Interviewer: Our starting design is a nanobody (VHH) of 118 residues, and its target is a PUA domain-containing protein from a Candidatus Bathyarchaeota archaeon.

The target sequence is: MTKISKRHFLKGKETQKLMDEISKNTKIQMRNILGRKPKIELINFDETRIFIVESKALFAFYKKSWIPTLIFEEALNLMPKIIVDMGAVPHVCNGADIMAPGIVEVEGKFQEGDLVTILDEKYKKSIAVGVALKGSEEIVRTKRGKVVKNIHFVGDKLWKFIKSLR

The nanobody starts as: EVQLVESGGGLVQPGGSLRLSCAASDYANRIFLPGWYRQAPGKGREFVAAILVNGVTAYADSVKGRFTISRDNSKNTVYLQMNSLRAEDTAVYYCAADTFESSDYEYWGQGTQVTVSS

Folding the sequences together gives this model.
């Protein structure tokens, strides 16, 4: 297990495998965004892997999930969105899962297990990336309980590390 | 366009205090996730503190309990109160923020030097 390692570039096959993995998890064709053969650097420590594309940390393997990071705005803008009320925001930014009563609006179609981005109601900015626990049609009918598992949020360890790489 | 201007840096003895200010231009209402970063000689840039959505704050472990970030929206100014300063806090401190209009761009100030020396 790598504790702290120097940066190194991925080989072409590993790059293509990574592109396939994140495309599958986001349901976005990442080659349309990043090109067919992007140069990707890996920063690796403990259980977290961070992937640098053109000087930006755009993907991560974080908390056992392949995710876009909160600075990969082009990908986040294409993902399904769950808008939460401002009362929910402090809880989300502290790592809480998204509860149905906190949802104001759902945009886009998704199924259970899909990645979604969480937006605040006031600023409409992505504050977290999560895994849907219910599909988009079911969520709009759900009035109680957890509906999204929070994976990556503004202010978490990954976010702080990404902001430090600038 | 947004401009961020830092002030308040200087020379201070260990254990001392400084208060940094980051004044934003006329577009400050559009500032998202304002924060402080620092870069010591020969090192990479380090996250120090940020004001998150709805007033939530975040700190680097190395400064937690010693530094306090705050914001005065009426003055378009973000502050960093630095107490119990140590030699390892010596760095150029930068104010940075995103905007609500531009997702891919981040605005940075010019930096202000903080030197902690006995």
């Amino acid at each position: 297990m790598t504790k702290i390692s120097k940066r190194h570039f991925l080989k072409g096959k590993e790059t293509q495998k990574l592109m396939d993995e994140i495309s599958k998890n986001t349901k976005i064709q990442m080659r349309n965004i990043l090109g067919r053969k992007p140069k990707i650097e890996l920063i690796n420590f403990d259980e977290t892997r961070i992937f640098i594309v053109e000087s930006k940390a755009l993907f991560a393997f974080y908390k056992k999930s392949w995710i876009p990071t909160l600075i990969f705005e082009e990908a986040l803008n294409l993902m399904p969105k769950i808008i939460v009320d401002m009362g929910a925001v402090p809880h989300v930014c502290n790592g809480a899962d998204i509860m149905a009563p906190g949802i104001v609006e759902v945009e886009g179609k998704f199924q259970e297990g899909d990645l979604v981005t969480i937006l605040d109601e006031k600023y409409k900015k992505s504050i977290a990336v999560g895994v849907a626990l219910k599909g988009s049609e079911e969520i709009v009918r759900t009035k109680r309980g957890k509906v999204v598992k929070n994976i990556h949020f503004v202010g978490d360890k990954l976010w702080k590390f990404i902001k430090s790489l600038r | 366009e947004v401009q961020l201007v830092e002030s308040g840096g200087g020379l201070v003895q260990p254990g001392g205090s400084l208060r940094l200010s980051c004044a934003a231009s006329d577009y400050a209402n559009r500032i998202f996730l304002p924060g402080w970063y620092r870069q010591a000689p020969g090192k990479g840039r380090e996250f120090v503190a940020a004001i998150l959505v709805n007033g939530v704050t975040a700190y680097a472990d190395s400064v937690k309990g010693r530094f306090t970030i705050s914001r005065d929206n009426s003055k378009n100014t973000v502050y960093l109160q630095m107490n119990s300063l140590r030699a390892e806090d010596t760095a150029v401190y930068y104010c940075a923020a995103d905007t609500f209009e531009s997702s891919d761009y981040e605005y940075w100030g010019q930096g202000t030097q903080v030197t902690v020396s006995s």

How does it sit?

Designer: Every structure here is computed, and every binding outcome is inferred from those structures, with nothing measured. Numbering runs sequentially along each chain, without an antibody scheme.

The binder's L33, F47, A50 and L52 gather around target W159. Binder F32 and F100 lie against target K125, while V53 and N54 in CDR2 meet the patch around target V89. In CDR3, S103 hydrogen-bonds to target E73, and E106 pairs with target K163 and R166.

Interviewer: Take that as the reference, which any better design replaces. Does E106→D make it a weaker binder?

Designer: Yes, it is predicted to be weaker. Glutamate forms salt bridges with target K163 and R166, whereas the aspartate design has no reliable placement. The charge is unchanged, so the shorter reach may matter.

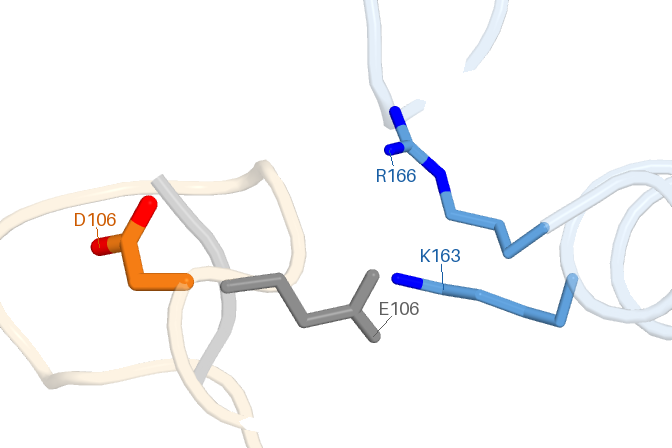
E106→D is shown near target K163 and R166, with the old side chain gray, the new one orange and target residues blue. In every panel, a dashed line is a polar contact in that particular model; only those that persist from model to model count as bonds in the text.

Interviewer: What does A58→N do to affinity?

Designer: It lowers predicted affinity sharply. This CDR2 alanine only grazes target G155 and K160, and with asparagine the binding arrangement becomes uncertain. A polar amide may be hard to accommodate there without hydrogen-bond partners.

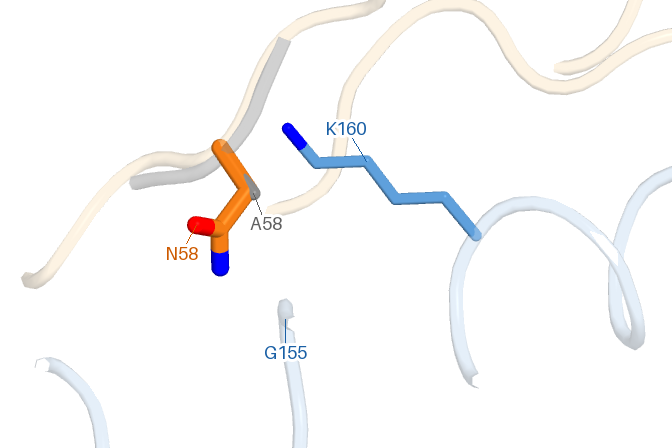
A58→N is overlaid on the earlier pose beside target G155 and K160.

Interviewer: Tell me the impact of L52→S, D98→L and F100→W together.

Designer: Computed binding strength decreases greatly. In the reference, binder L52 touches target V154 and W159, binder D98 sits near the like-charged target E73, and binder F100 rests on target Y123 and K125. The new design cannot be placed with confidence, and I can't blame any single swap.

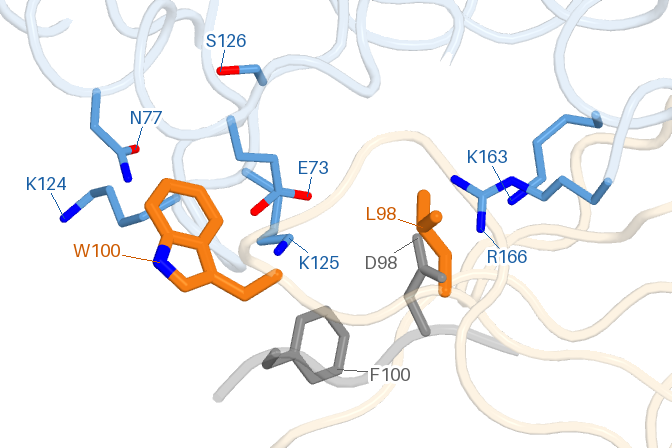
F100→W and D98→L are overlaid on the earlier pose, with target residues including E73, K125 and K163.

Interviewer: Does D98→F show enhanced affinity over the reference?

Designer: No, predicted affinity is much diminished. Removing a negative charge near target E73 might sound helpful, yet no dependable pose emerges. This CDR3 position may need the charge, or may not tolerate a bulky hydrophobic group.

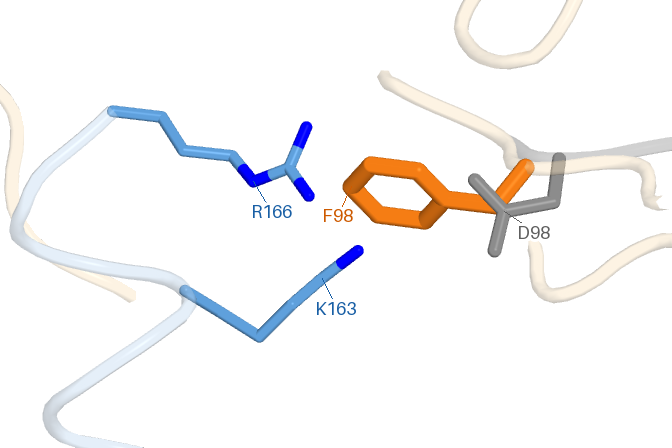
D98→F is overlaid on the earlier pose near target K163 and R166.

Interviewer: Which direction does binding move with F32→V?

Designer: Steeply downward, in the prediction. The CDR1 phenylalanine lies against target K125, and valine leaves the pose unresolved. Lysine's long hydrocarbon stem can support a ring, and a short branched side chain probably covers it poorly.

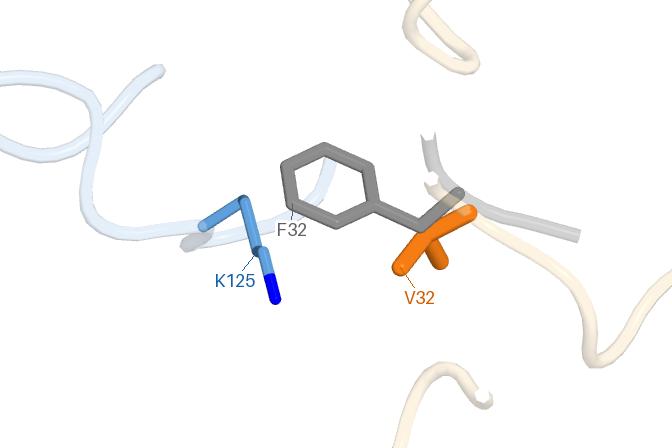
F32→V is shown beside target K125.

Interviewer: Does F32→W weaken the binder?

Designer: It is predicted to be stronger, in fact. Tryptophan keeps the contact with target K125 and also reaches Y123, although binder V53 loses target I127. Taken with the valine result, that suggests this spot rewards a broad aromatic surface. The W32 design becomes the reference.

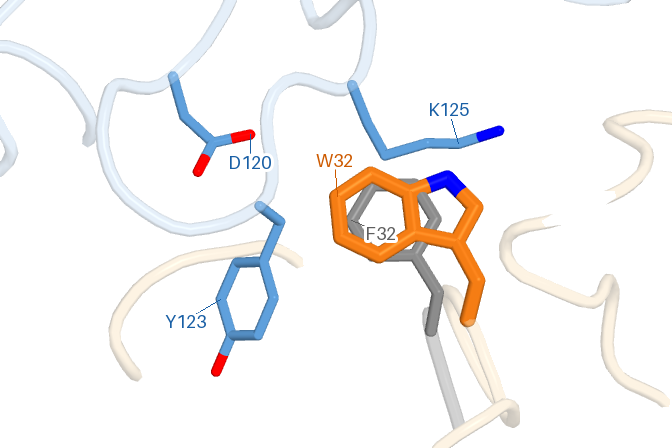
F32→W is shown with target D120, Y123 and K125.

Interviewer: What does N54→I do to affinity?

Designer: It lowers the modelled affinity. Asparagine touches target M86 and V89 and hydrogen-bonds to the M86 backbone. Isoleucine keeps those neighbors and adds target Y123, but its side chain cannot make that bond, and the added contact apparently fails to compensate.

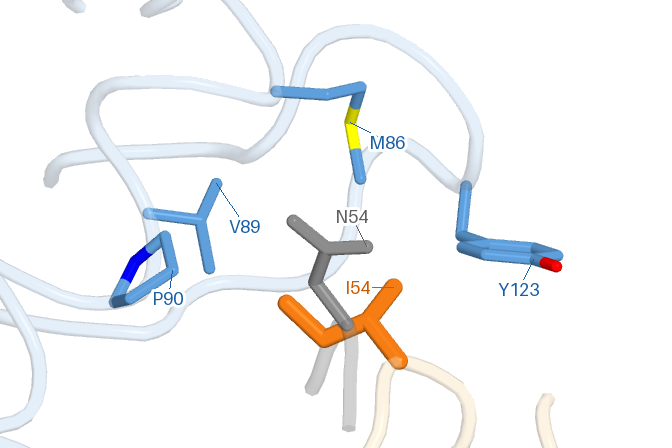
N54→I is shown with target M86, V89, P90 and Y123.

Interviewer: What is the impact of E106→D on this reference?

Designer: Predicted binding strength decreases. With W32 in place, neither glutamate nor aspartate at binder position 106 holds a consistent contact with the target, so the contacts don't explain the loss.

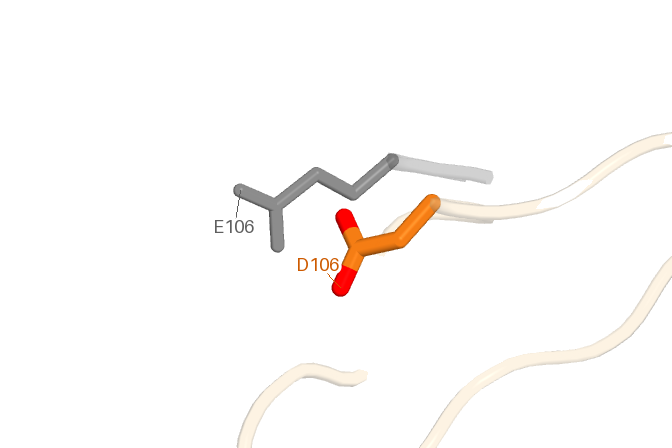
E106→D is shown with no target residue close enough to draw.

Interviewer: Does D98→E enhance affinity?

Designer: No, computed affinity is diminished. In this reference, binder D98 forms a salt bridge with target K163. Glutamate keeps it, but binder W32 loses target Y123. Charge alone seems insufficient here, and the extra length may disturb the fit nearby.

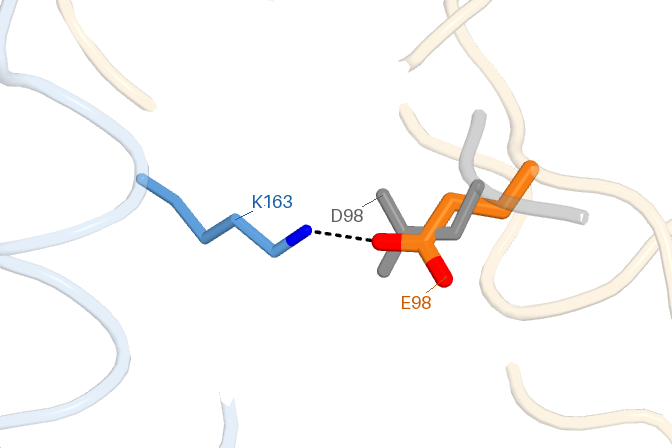
D98→E is shown beside target K163.

Interviewer: Which way does binding go with L33→E?

Designer: Downward, as modelled. Both side chains touch target W159, and glutamate adds a salt bridge with K163. Elsewhere, binder N54 gains a hydrogen bond to target D120 and contact with Y123, while binder V56 trades target P90 for C93. The cost of stripping water from a charge beside W159 may outweigh those gains.

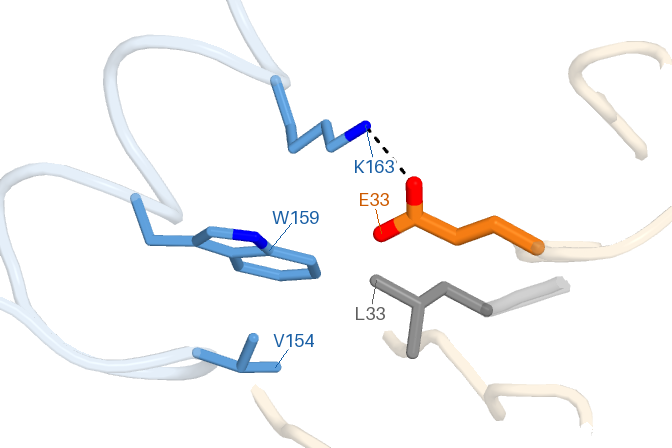
L33→E is shown with target V154, W159 and K163.

Interviewer: Do A28→L, L33→E and A58→V together make a weaker binder?

Designer: Yes, a far weaker one by prediction. Binder position 28 has no lasting target contact before or after. E33 again meets target W159 and K163, V58 settles against target G155 and W159, and binder Y105 gains a backbone hydrogen bond to target R166. Those contacts don't explain why the drop exceeds that of L33→E alone.

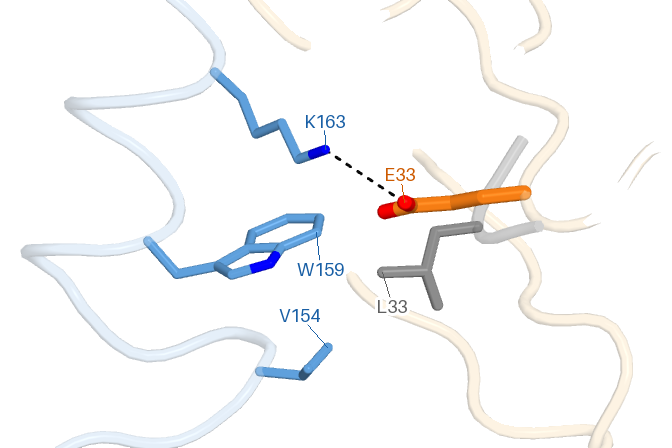
The L33→E swap of this design is shown with target V154, W159 and K163.

Interviewer: What does L33→M do to affinity?

Designer: It raises predicted affinity. Where leucine touches target W159 in this reference, methionine reaches V154 as well. Binder Y37 gains target S164, and binder V53 exchanges target Y123 for I127. A flexible, uncharged chain plausibly follows this hydrophobic surface better. The reference now carries W32 and M33.

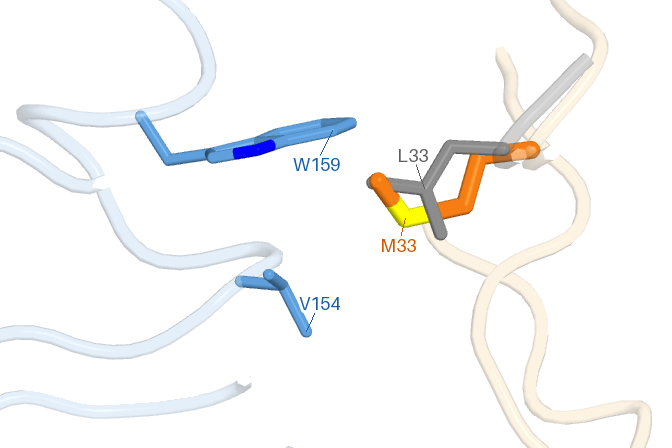
L33→M is shown with target V154 and W159.

Interviewer: Give me the impact of M33→E, A58→V and E106→D.

Designer: Expected binding strength decreases. The pose shifts, and binder position 33 leaves target V154 and W159 for a salt bridge with K125, while binder W32 loses both Y123 and K125. V58 contacts target G155, W159 and K160, but D106 lacks the salt bridge to target K163 that E106 makes in this reference. New CDR2 contacts with target D120 and Y123 apparently don't compensate, and no swap can be singled out.

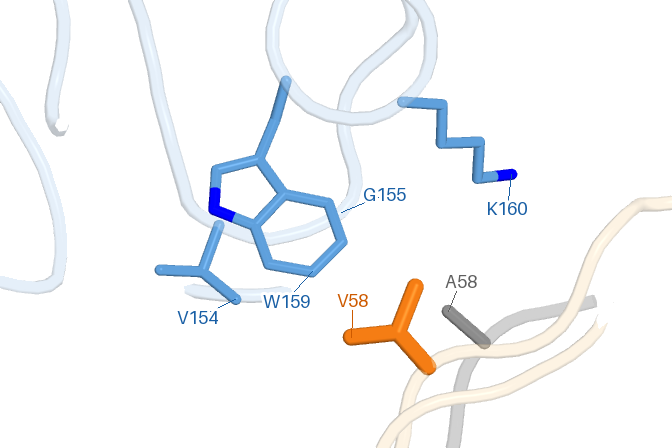
A58→V is shown with target V154, G155, W159 and K160.

Interviewer: Does N54→I enhance affinity now that M33 is present?

Designer: No, it is diminished in this prediction too. Isoleucine again gives up the hydrogen bond to the target M86 backbone and gains Y123. Neighboring contacts rearrange, with binder L52 losing target W159 and binder V53 trading target V89 for Y123. On its own, the exchange still looks unfavorable.

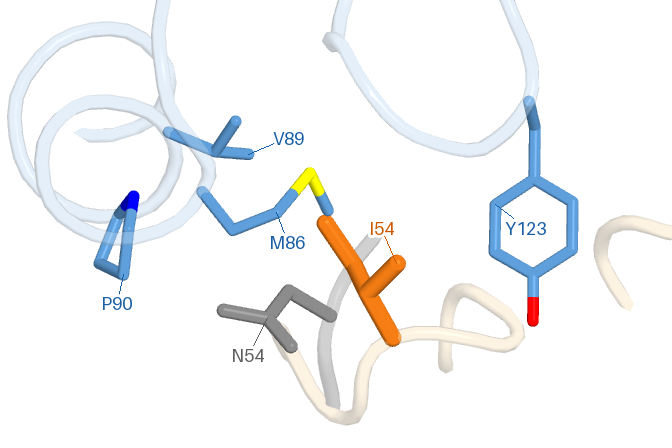
N54→I is shown among target M86, V89, P90 and Y123.

Interviewer: Which direction does binding move with P34→I, N54→I and D104→L?

Designer: Upward, by prediction. Binder position 34 makes no steady contact as either residue, and I54 makes the same trade as before. L104 rests against target K56 and I71, which aspartate only brushed. The pose shifts, bringing binder W32 onto target I127 and binder F47 onto target K163 and S164, while binder M33, Y37 and L52 give up some contact.

Since N54→I loses alone, the gain presumably depends on one or both of its companions, perhaps through a change in loop shape. All three carry forward into the reference.

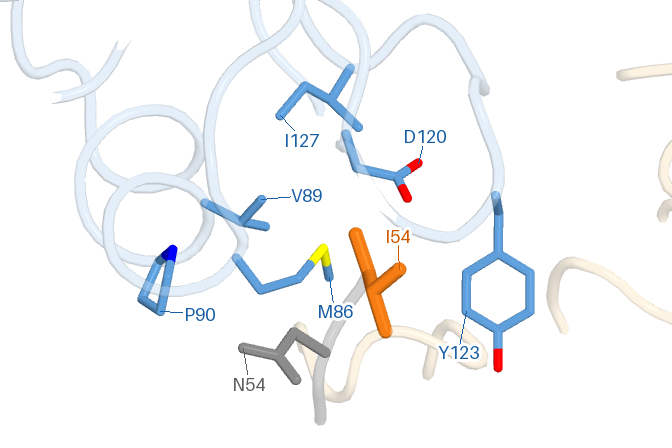
N54→I is shown with target residues including M86, V89, D120 and Y123.

Interviewer: Does A58→V alone make this a weaker binder?

Designer: No, it is predicted to be stronger. Alanine touches target W159 in this pose, and valine extends that to G155 and K160. Binder I54 also gains target D120, while binder F47 no longer lies against target S164. A compact hydrophobic group seems to fill this space, though it doesn't rescue the earlier designs containing E33. V58 joins the reference.

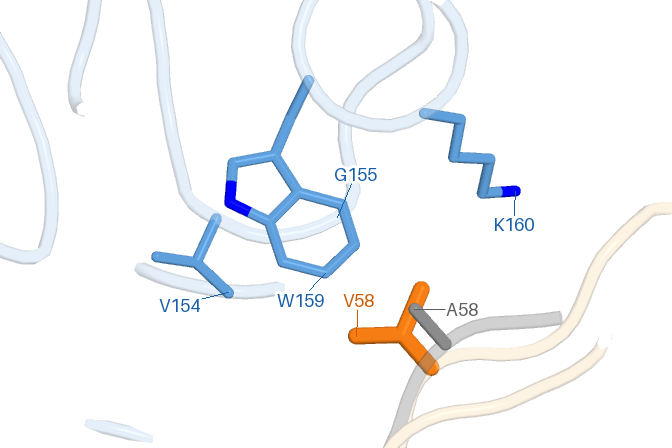
A58→V is shown beside target V154, G155, W159 and K160.

Interviewer: What do Y59→K, S103→T and L104→T do to affinity?

Designer: Nothing meaningful; predicted affinity holds steady. Binder position 59 keeps its backbone hydrogen bond to target K160. T103 retains the hydrogen bond to target E73, adding contact with I71 and backbone hydrogen bonds to E73 and K163, and binder W108 gains target R166. However, T104 only skims target K56, where leucine rested. Gains and losses may cancel, and the reference stays.

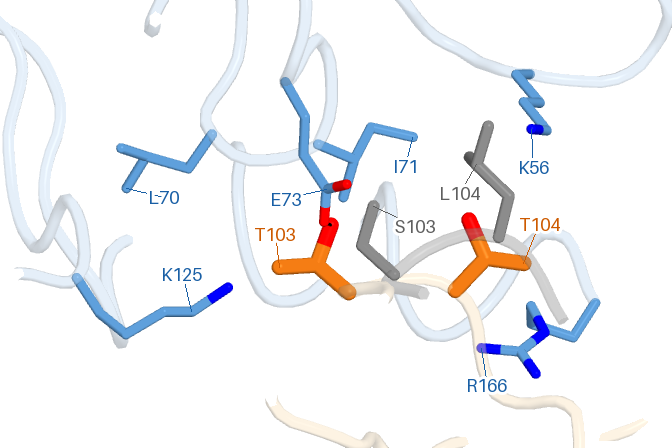
S103→T and L104→T are shown with target residues including K56, I71 and E73.

Interviewer: What is the impact of A50→P?

Designer: Modelled binding strength decreases greatly. Proline presses against target W159, which alanine only grazes, but binder F47 loses its backbone hydrogen bond to target S164. Proline restricts the backbone and lacks an amide hydrogen, so it may distort the strand that carries F47.

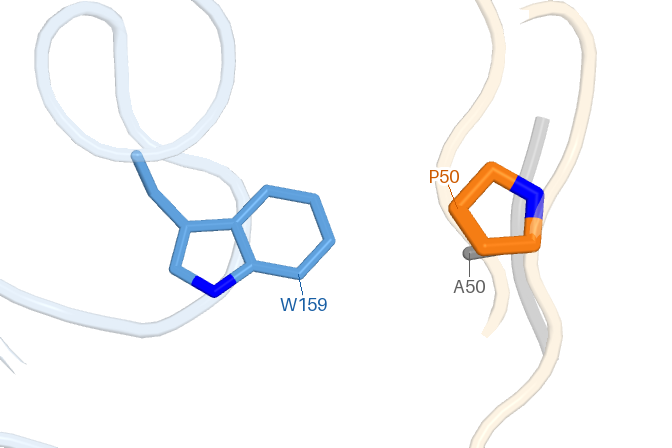
A50→P is shown beside target W159.

Interviewer: Which design comes out best overall?

Designer: The one carrying F32→W, L33→M, P34→I, N54→I, A58→V and D104→L. It is predicted to bind far better than the start, and its interface is modelled with confidence.

Its sequence is: EVQLVESGGGLVQPGGSLRLSCAASDYANRIWMIGWYRQAPGKGREFVAAILVIGVTVYADSVKGRFTISRDNSKNTVYLQMNSLRAEDTAVYYCAADTFESSLYEYWGQGTQVTVSS

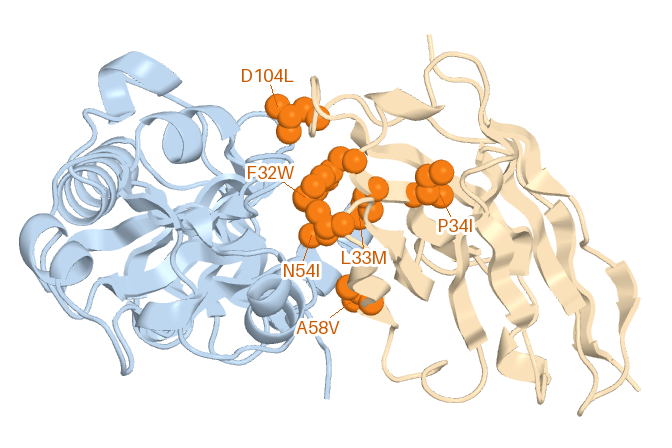
The final complex shows the target in pale blue and the binder in pale orange, with side chains that differ from the start as orange spheres.

Interviewer: So what does this target want from a binder?

Designer: The predictions favor hydrophobic cover around target W159, supplied by the binder's flexible M33, aromatic F47 and compact V58. They also favor a large ring at binder position 32, spanning target Y123, K125 and I127. Polar links surround these patches: binder D98 and D61 form salt bridges with target K163 and K160 respectively, S103 hydrogen-bonds to target E73, and F47 and Y59 make backbone hydrogen bonds to target S164 and K160. Binder I34, I54 and L104 are supported only as a set.

On the binder, the predictions favor keeping aspartate at 98 and glutamate at 106, and avoiding valine at 32, glutamate at 33, proline at 50, asparagine at 58 and isoleucine at 54 on its own. An added contact or salt bridge is no guarantee of better predicted binding, so weigh it against what the rest of the interface gives up.